Reshaping a nanobody interface with a CENP-V/GFA domain protein

The starting design was a nanobody whose CDR1 and CDR3 loops sat against a helical patch, and the loops beside it, on a bacterial CENP-V/GFA domain-containing protein. None of these nanobodies was made or tested; every structure and binding effect is a prediction.

Target sequence: MVDVPLRCSCGSVQGMASNVSAKSGVRLTCYCDDCQKFAQYLGRSDILDEYGGTDIFQITPSQIKFTQGSEQLRCVRLKEKGLFRWYTECCKTPIGNTISAGMAFIGTIHNIMDDDSVRDQNLGPRRGNVHSKFAIKPIPGEKKPSSFPLGLLAKIFLKMFIWKIKGMHRPSPFFDKNGQPVVKPTVLK

Starting nanobody: QVQLQESGGGLVQAGGSLRLSCAASGRRPFILVMGWFRQAPGKEREFVTAIGSNGRTTNYADSVKGRFTISRDNAKNTAYLQMNSLKPEDTAVYYCAGGYPPDPNSPEGYQYWGQGTQVTVSS

Structure prediction before any mutation:
Amino acid sequence: MVDVPLRCSCGSVQGMASNVSAKSGVRLTCYCDDCQKFAQYLGRSDILDEYGGTDIFQITPSQIKFTQGSEQLRCVRLKEKGLFRWYTECCKTPIGNTISAGMAFIGTIHNIMDDDSVRDQNLGPRRGNVHSKFAIKPIPGEKKPSSFPLGLLAKIFLKMFIWKIKGMHRPSPFFDKNGQPVVKPTVLK
Amino acid sequence: QVQLQESGGGLVQAGGSLRLSCAASGRRPFILVMGWFRQAPGKEREFVTAIGSNGRTTNYADSVKGRFTISRDNAKNTAYLQMNSLKPEDTAVYYCAGGYPPDPNSPEGYQYWGQGTQVTVSS
């Protein structure tokens, strides 16, 4: 297990993801239209690959700590009941997506992680593509578009169950002790 | 990262037609919402039309509805504005806009802008 540095594009926001390994999280590429909308809302289409996907590493909020620039954290919801989508105001760097204060889950977006050269070593290989039916063009080597591969879904469900039992939704840099987001979300509409 | 370039503007007589193009280029040129705004001298920039990524979800300002048609070619990352039955009131600089705006009718929500192309409709 290693600690992975977090850094926004301009360097004003810095932090750490602790106890990261190929076994501790799930790495996937998400092609869903909401991930694409979030990227373009931020003016950060550079986080998407040419097929419209972005790398996500699923871990717990308790593993994330910001050491500098936490006042730059912002939150958007693409609609009233959508995911909480966290980013840095200073350079519009996406951080990740959370479901709620009670869920021990954050889909951490790759560009907040400050070591591209060792990412495969630290996070392990990508486990697969999700929501590939929303790709902006056909993904080479993928015979059928998918919503969510069954084996990957089962793995994520097991991890979320264990994380919830261990209380790994807390402490959180995203939700306060009352379960409210630390920054009032902007709801798009 | 993404650059938008308009083309196809010019001088045309009233009742005539023009076709504007907006080409997106750069590292990741696919744009979810593409739209057209226009600005006449001394007036605020106003919404003309927008099109979603599926090429079918469209919206038009009332002043151009039935005369203007927006389309897009996603393989070329280009949006088109066919302007028919042009009137002197259509004289303006036409701007292409793109991104994911919360409100497609509002210019403040668009992340990318072209430099504009002049359309002049003479009597």
């Amino acid at each position: 297990m290693v600690d992975v540095p977090l850094r926004c594009s301009c360097g004003s926001v810095q932090g750490m993801a602790s106890n990261v390994s190929a076994k501790s999280g799930v790495r996937l590429t998400c092609y869903c239209d909401d991930c694409q909308k979030f990227a373009q809302y931020l003016g950060r289409s550079d986080i998407l690959d040419e097929y419209g996907g972005t790398d996500i590493f699923q871990i717990t909020p308790s593993q994330i700590k910001f050491t500098q620039g936490s006042e730059q954290l912002r939150c958007v919801r693409l609609k009233e009941k959508g995911l909480f989508r966290w980013y840095t105001e200073c350079c519009k760097t996406p951080i990740g997506n959370t479901i709620s204060a009670g869920m021990a889950f954050i889909g951490t977006i790759h560009n907040i992680m400050d070591d591209d050269s060792v990412r495969d070593q630290n996070l392990g290989p990508r486990r697969g593509n999700v929501h590939s039916k929303f790709a902006i063009k056909p993904i080479p080597g993928e015979k059928k578009p998918s919503s969510f591969p069954l084996g990957l879904l089962a793995k994520i469900f097991l991890k979320m169950f264990i994380w919830k039992i261990k209380g790994m939704h807390r402490p959180s840099p995203f939700f306060d002790k009352n379960g409210q987001p630390v920054v009032k979300p902007t709801v798009l509409k | 990262q993404v650059q938008l370039q308009e083309s196809g503007g010019g001088l045309v007589q009233a009742g005539g037609s023009l076709r504007l193009s907006c080409a997106a280029s750069g590292r990741r040129p696919f744009i979810l919402v593409m739209g057209w705004f226009r600005q006449a001298p001394g007036k605020e920039r106003e919404f003309v039309t927008a099109i979603g990524s599926n090429g079918r979800t469209t919206n038009y300002a009332d002043s151009v509805k039935g005369r203007f048609t927006i389309s897009r070619d996603n393989a070329k990352n280009t949006a088109y504005l066919q302007m028919n039955s042009l009137k002197p009131e259509d004289t303006a600089v036409y701007y292409c806009a793109g991104g994911y705006p919360p409100d497609p009718n509002s210019p403040e929500g668009y992340q990318y802008w072209g430099q504009g192309t002049q359309v002049t409709v003479s009597s």

Residues are numbered sequentially along each chain, without an antibody scheme. The nanobody's L32, Y100 and Q111 gathered around the target helix carrying Q36, K37, Q40 and Y41, and the backbones of its F30 and L32 hydrogen-bonded to target Q40. Its R28 reached toward the target loop at L48 to E50. Each trial made swaps in the best nanobody so far, called the template, and was judged against it.

Trial 1 combined Y100R and Q111F in CDR3. Y100 had rested on target K37, Q40 and Y41, while Q111 had touched Q40, Y41 and G43 and hydrogen-bonded to the Y41 backbone. The variant ranked far lower and could not be placed reliably. Arginine may have been repelled by target K37, and a phenylalanine side chain cannot donate a hydrogen bond as glutamine does.

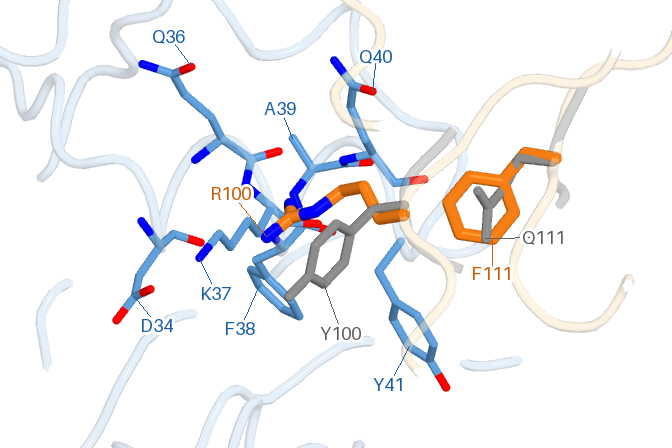
Y100R and Q111F on the template's pose near target K37, Q40 and Y41, with old side chains gray, new ones orange and target residues blue. These views use one predicted model apiece and draw its polar contacts as dashes; the description keeps to bonds found in a majority of the models.

Trial 2 paired Y100Q with P102L, replacing the ring on the target helix and a proline that lay against target Y41 and L188. This was a much poorer predicted binder, with no dependable pose. Losing the aromatic surface, the proline's restraint on CDR3, or both could have been responsible.

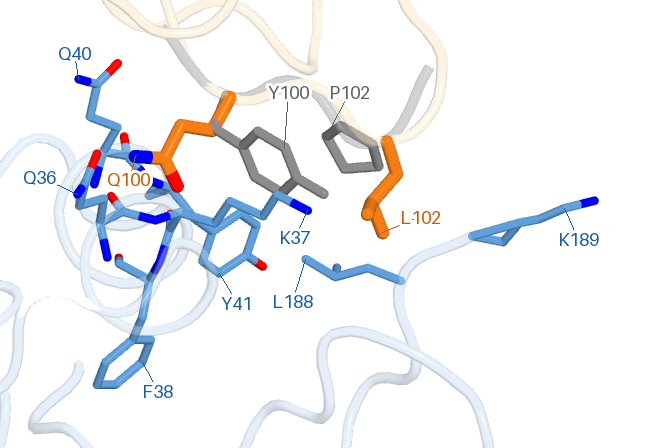
Y100Q and P102L on the template's pose, beside target K37, Y41 and L188.

In trial 3, F30L shortened a CDR1 side chain that touched target I136, and Y100F removed the hydroxyl from the ring on the helix. The pair ranked far lower, and its position on the target was uncertain. Even conservative swaps could be costly, though either might have been at fault here.

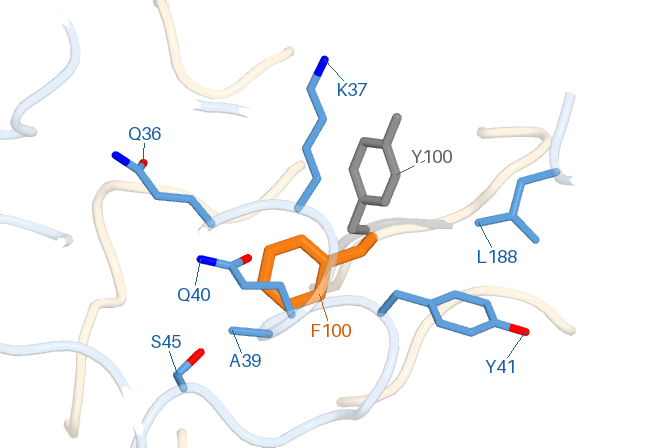
Y100F on the template's pose, with target K37, Q40 and Y41.

Trial 4 introduced G99N and Y100W. G99 had only grazed target Q40, next to the tyrosine lying across K37, Q40 and Y41. The swaps were predicted to destabilize the complex greatly, and no clear arrangement emerged. Enlarging adjacent residues may have crowded CDR3 against the helix.

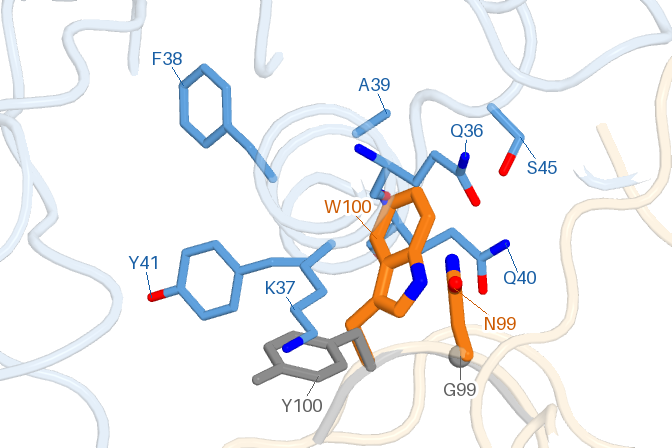
G99N and Y100W on the template's pose, facing target K37, Q40 and Y41.

Trial 5 tried L32N with P102L. L32 had covered target Q36, K37 and Q40, and P102 had met Y41 and L188. The design ranked far below the template, without a trustworthy pose. Asparagine, being polar, probably made a poor partner for the carbon stems of those helix side chains, although the proline was lost too.

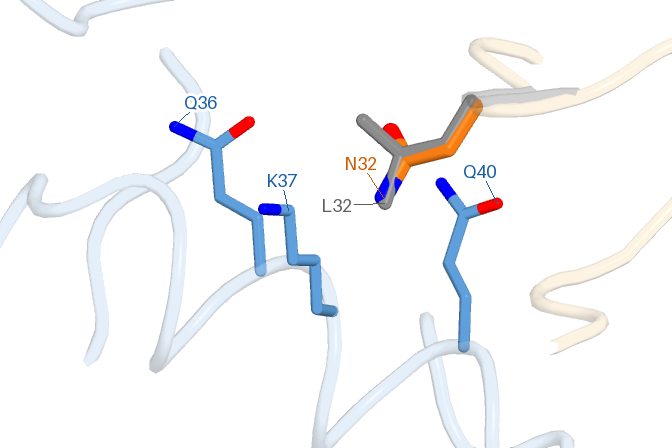
L32N on the template's pose, next to target Q36, K37 and Q40.

Trial 6 made R28S and L32Q. R28 had lain along target S45, D49 and E50 and hydrogen-bonded to the L48 backbone, while L32 had leaned on the helix. A much poorer predicted binder resulted, with its placement unresolved. Serine likely lacked the arginine's reach, and glutamine put a polar group where a hydrocarbon had been.

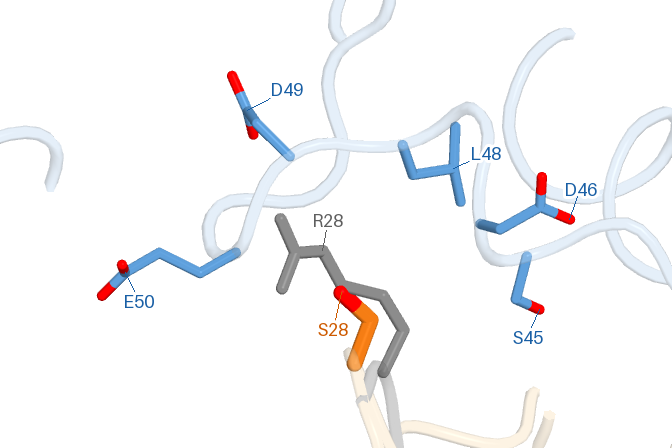
R28S on the template's pose, near target S45, L48, D49 and E50.

Trial 7 brought in R28Y and Y100M, exchanging the arginine beside the target's acidic D49 and E50 and the tyrosine on K37, Q40 and Y41. This variant ranked higher and became the template. Y28 hydrogen-bonded to target Q36 and nestled among Q36, S45, L48, G52 and I136, while M100 kept K37 and Y41.

The neighbors adjusted as well. The nanobody's R27 took over the bond to the target's L48 backbone and the contact with E50, and its Y112 gained a hydrogen bond to target S45. Meanwhile, P102 lost target L188 and Q111 lost target Q40. Plausibly the new ring filled a partly hydrophobic site while R27 assumed the old arginine's job, but neither swap was tried alone.

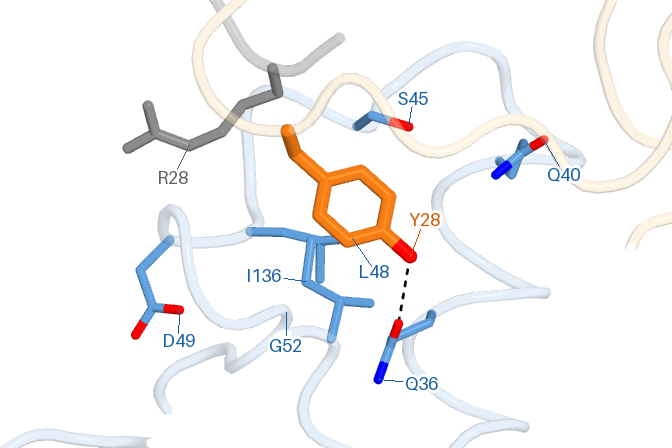
R28Y among target Q36, S45, L48, G52 and I136.

Trial 8 added I31H and Y112W to the template, now carrying Y28 and M100. I31 had just brushed target Q40, whereas Y112 had sat on G43 and hydrogen-bonded to S45. The result ranked far lower and had no reliable pose. Tryptophan lacks the tyrosine hydroxyl, so it may have broken the bond to target S45 while adding bulk.

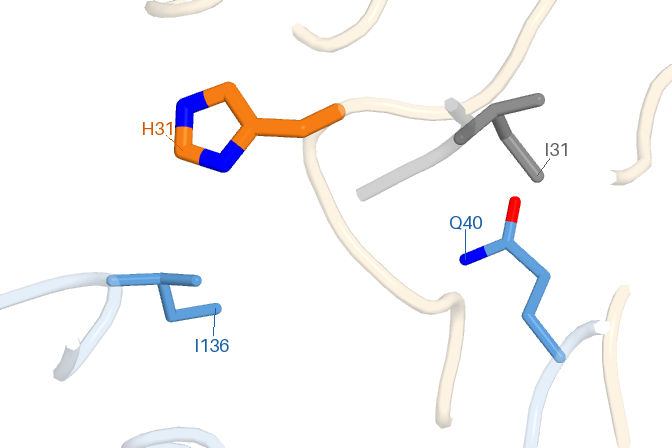
I31H on the template's pose, with target Q40 and I136.

In trial 9 the swaps were L32I and M100F. In this template, L32 had touched target K37 and Q40, and M100 had touched K37 and Y41. Together they were predicted to stabilize the complex, and both were carried forward. I32 preserved the leucine's contacts, including its backbone hydrogen bond to target Q40, and F100 spread across target K37, Q40, Y41 and L188. P102 regained target Y41 and L188, and Q111 regained target Q40. A flat, rigid ring may have seated CDR3 more snugly than flexible methionine, though isoleucine could have contributed.

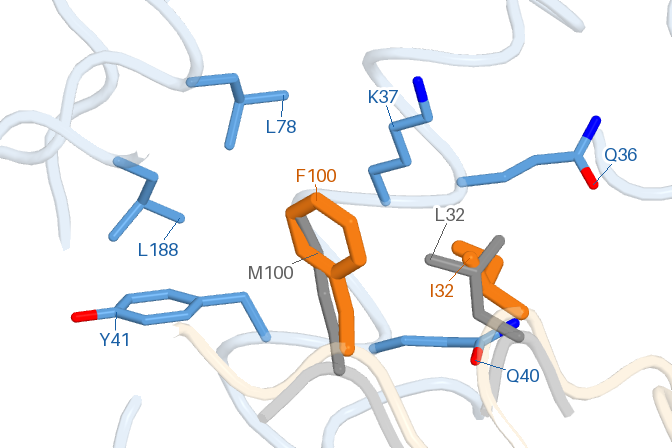
L32I and M100F against target K37, Q40, Y41 and L188.

Trial 10 applied I32L and P102K to the template with Y28, I32 and F100. I32 had contacted target K37 and Q40, and P102 had contacted Y41 and L188. The variant was a far poorer predicted binder. Leucine made the same contacts as isoleucine, but K102 held only target L188. Farther away, R27 left target E50, Y28 stopped packing against target Q36, and Y112 lost a hydrogen bond to the target's G43 backbone. Because leucine had served in earlier templates, the proline swap was the likelier cause.

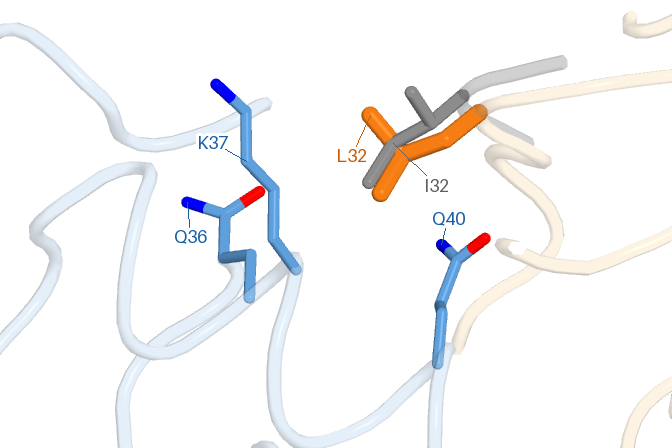
I32L beside target Q36, K37 and Q40.

Trial 11 changed two phenylalanines with F30I and F100W. The first had leaned on target I136, and the second on K37, Q40, Y41 and L188. The design ranked far lower, with no credible pose to inspect. Tryptophan may have been too large for its site, or branched isoleucine a poor substitute for the CDR1 ring.

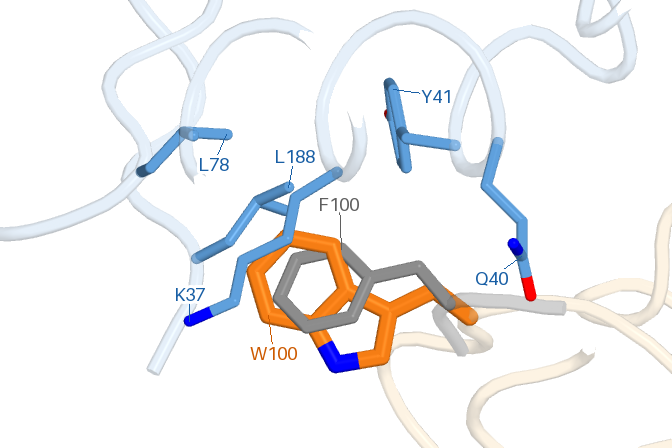
F100W with target K37, Q40, Y41, L78 and L188.

Trial 12 replaced the same rings, on target I136 and on the helix, through F30L and F100Q. A large destabilization was predicted, and the new contacts could not be established. Each swap had already appeared in a low-ranking pair, which was consistent with a preference for phenylalanine at one or both positions.

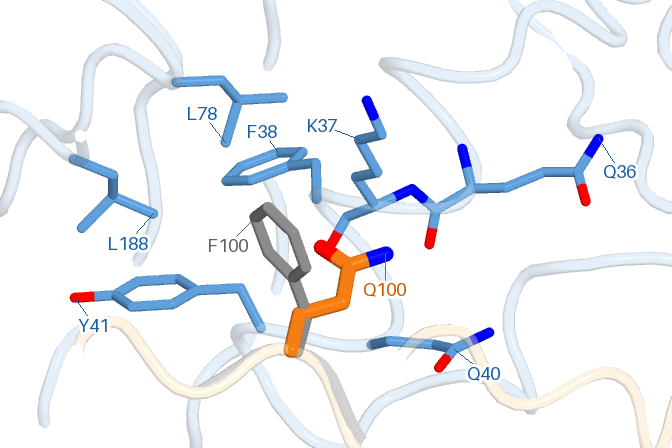
F100Q on the template's pose, near target K37, Q40, Y41 and L188.

Trial 13 joined F30L to I32T. Both old residues had hydrogen-bonded to target Q40 through their backbones, with F30 against I136 and I32 against K37 and Q40. This pair ranked far below the template. L30 retained the phenylalanine's contacts, while T32 kept target K37 and the backbone bond but traded packing on Q40 for another hydrogen bond. Y28 gained packing on target Q40, and F100 on target L78. However, R27 lost target E50 and a bond to the D46 backbone, and Y112 lost its bond to target G43. New contacts at the center apparently did not repay losses at the edges.

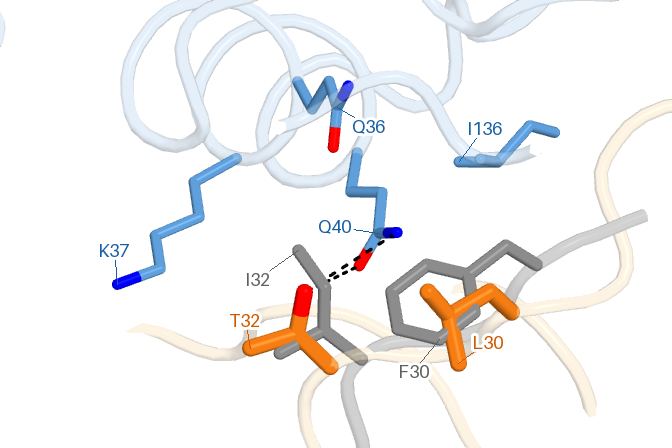
F30L and I32T with target Q36, K37, Q40 and I136.

Trial 14 tested Y28K and F100N. Y28 had hydrogen-bonded to target Q36 and Q40 from its site by L48, G52 and I136, and F100 had spanned the helix and L188. The outcome was a much poorer predicted binder that found no settled position. Neither a slender lysine nor a small amide seemed likely to cover what the rings had covered.

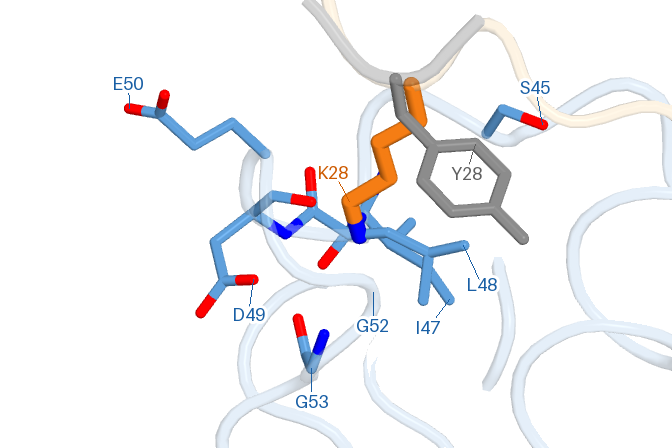
Y28K on the template's pose, by target S45, L48, D49, E50 and G52.

For trial 15, F100S replaced the ring on the helix, and Y112Q replaced the one that lay on target G43 and hydrogen-bonded to G43 and S45. The variant ranked far lower, and its pose was doubtful. Both new side chains could form hydrogen bonds, but CDR3 had probably given up too much packing surface.

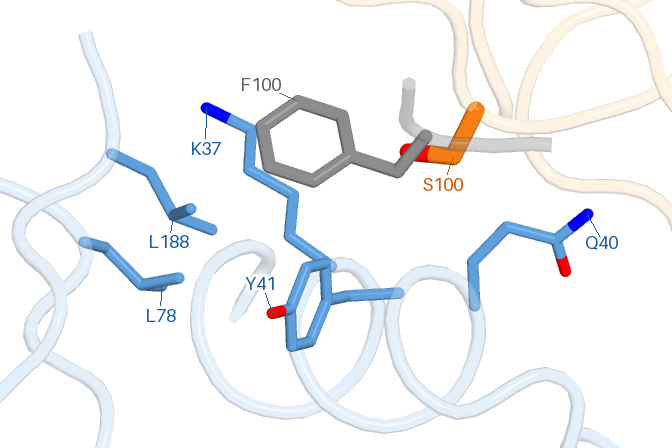
F100S facing target K37, Q40, Y41 and L188.

Trial 16 combined F30M, at the contact with target I136, and G99T, where glycine had scarcely reached target Q40. These swaps were predicted to destabilize the complex severely, leaving no convincing placement. Methionine may have lacked the ring's shape, or threonine may have disturbed a loop conformation that needed glycine.

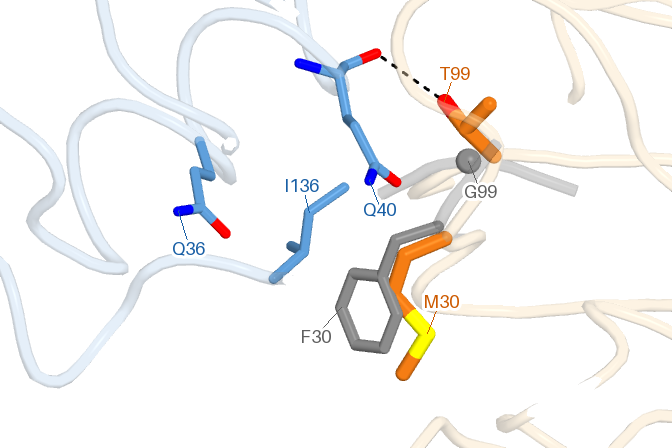
F30M and G99T near target Q36, Q40 and I136.

Trial 17 made R27K and F100I. R27 had hydrogen-bonded to the backbones of target D46 and L48 and touched E50, while F100 had covered K37, Q40, Y41 and L188. The design ranked far lower. K27 kept the arginine's contacts and added target D49, but I100 reached only target K37 and Q40. P102 also lost target Y41, and Q111 lost target Q40. These losses pointed toward the missing ring, without clearing lysine.

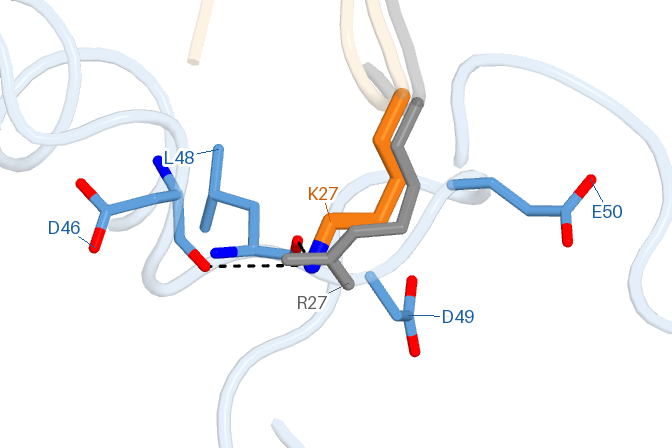
R27K alongside target D46, L48, D49 and E50.

Trial 18 paired F100I with Q111H. F100 had bridged the helix and target L188, and Q111 had touched Q40, Y41 and G43 while bonding to the Y41 backbone. This too was a far poorer predicted binder. I100 met target K37, Q40 and Y41 but missed L188. H111 kept the hydrogen bond and target G43, but packed against L42 in place of Q40 and Y41. Isoleucine fell short of target L188 in both of its trials at position 100, suggesting that hydrophobicity without reach was insufficient.

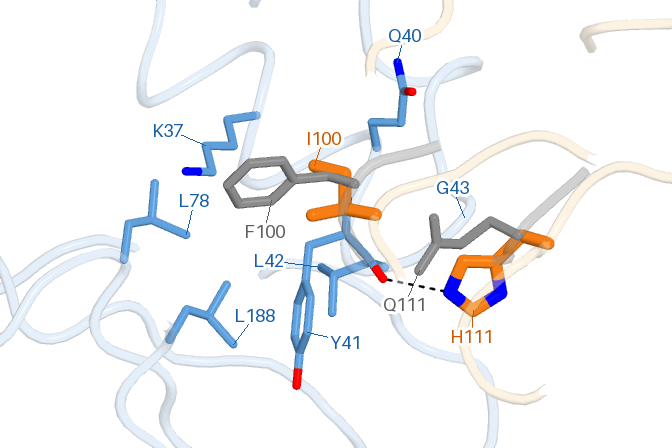
F100I and Q111H with target K37, Q40, Y41, L42, G43 and L188.

The best design overall was the template from trial 9, carrying R28Y, L32I and Y100F relative to the start. It ranked far higher than the starting nanobody, and its interface was predicted with confidence.

Final nanobody: QVQLQESGGGLVQAGGSLRLSCAASGRYPFIIVMGWFRQAPGKEREFVTAIGSNGRTTNYADSVKGRFTISRDNAKNTAYLQMNSLKPEDTAVYYCAGGFPPDPNSPEGYQYWGQGTQVTVSS

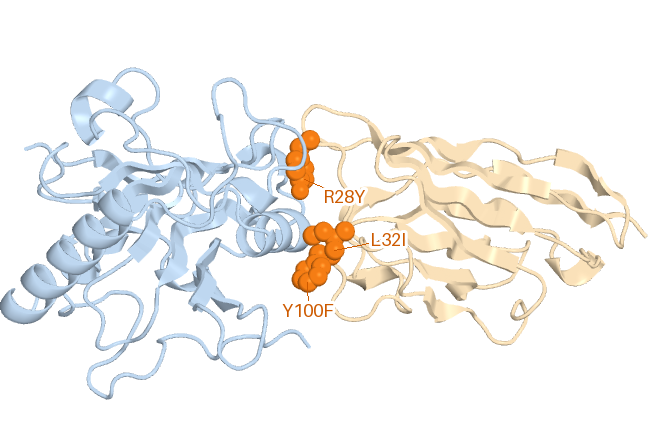
The final complex, with the target pale blue, the nanobody pale orange and the side chains changed from the start as orange spheres.

Because swaps always came in pairs, preferences at single positions remain inferences. The predictions favored a binder that covered target K37, Q40 and Y41 with well-fitted nonpolar side chains: isoleucine at 32, phenylalanine at 100 and proline at 102, the latter two extending to target L188. In CDR1 they favored tyrosine at 28, able both to pack and to hydrogen-bond to target Q36 and Q40, and phenylalanine at 30 against target I136, with the backbones of 30 and 32 bonded to target Q40. Around this core, the nanobody's R27, Q111 and Y112 supplied hydrogen bonds to the target's backbone.

The predictions disfavored designs with polar residues at 32, or with polar, charged, branched or oversized ones at 100. Every pair that replaced the nanobody's F30, G99, P102, Q111 or Y112 also ranked far lower. On this surface, the favored side chains matched the site in shape as well as chemistry and left the surrounding hydrogen bonds intact.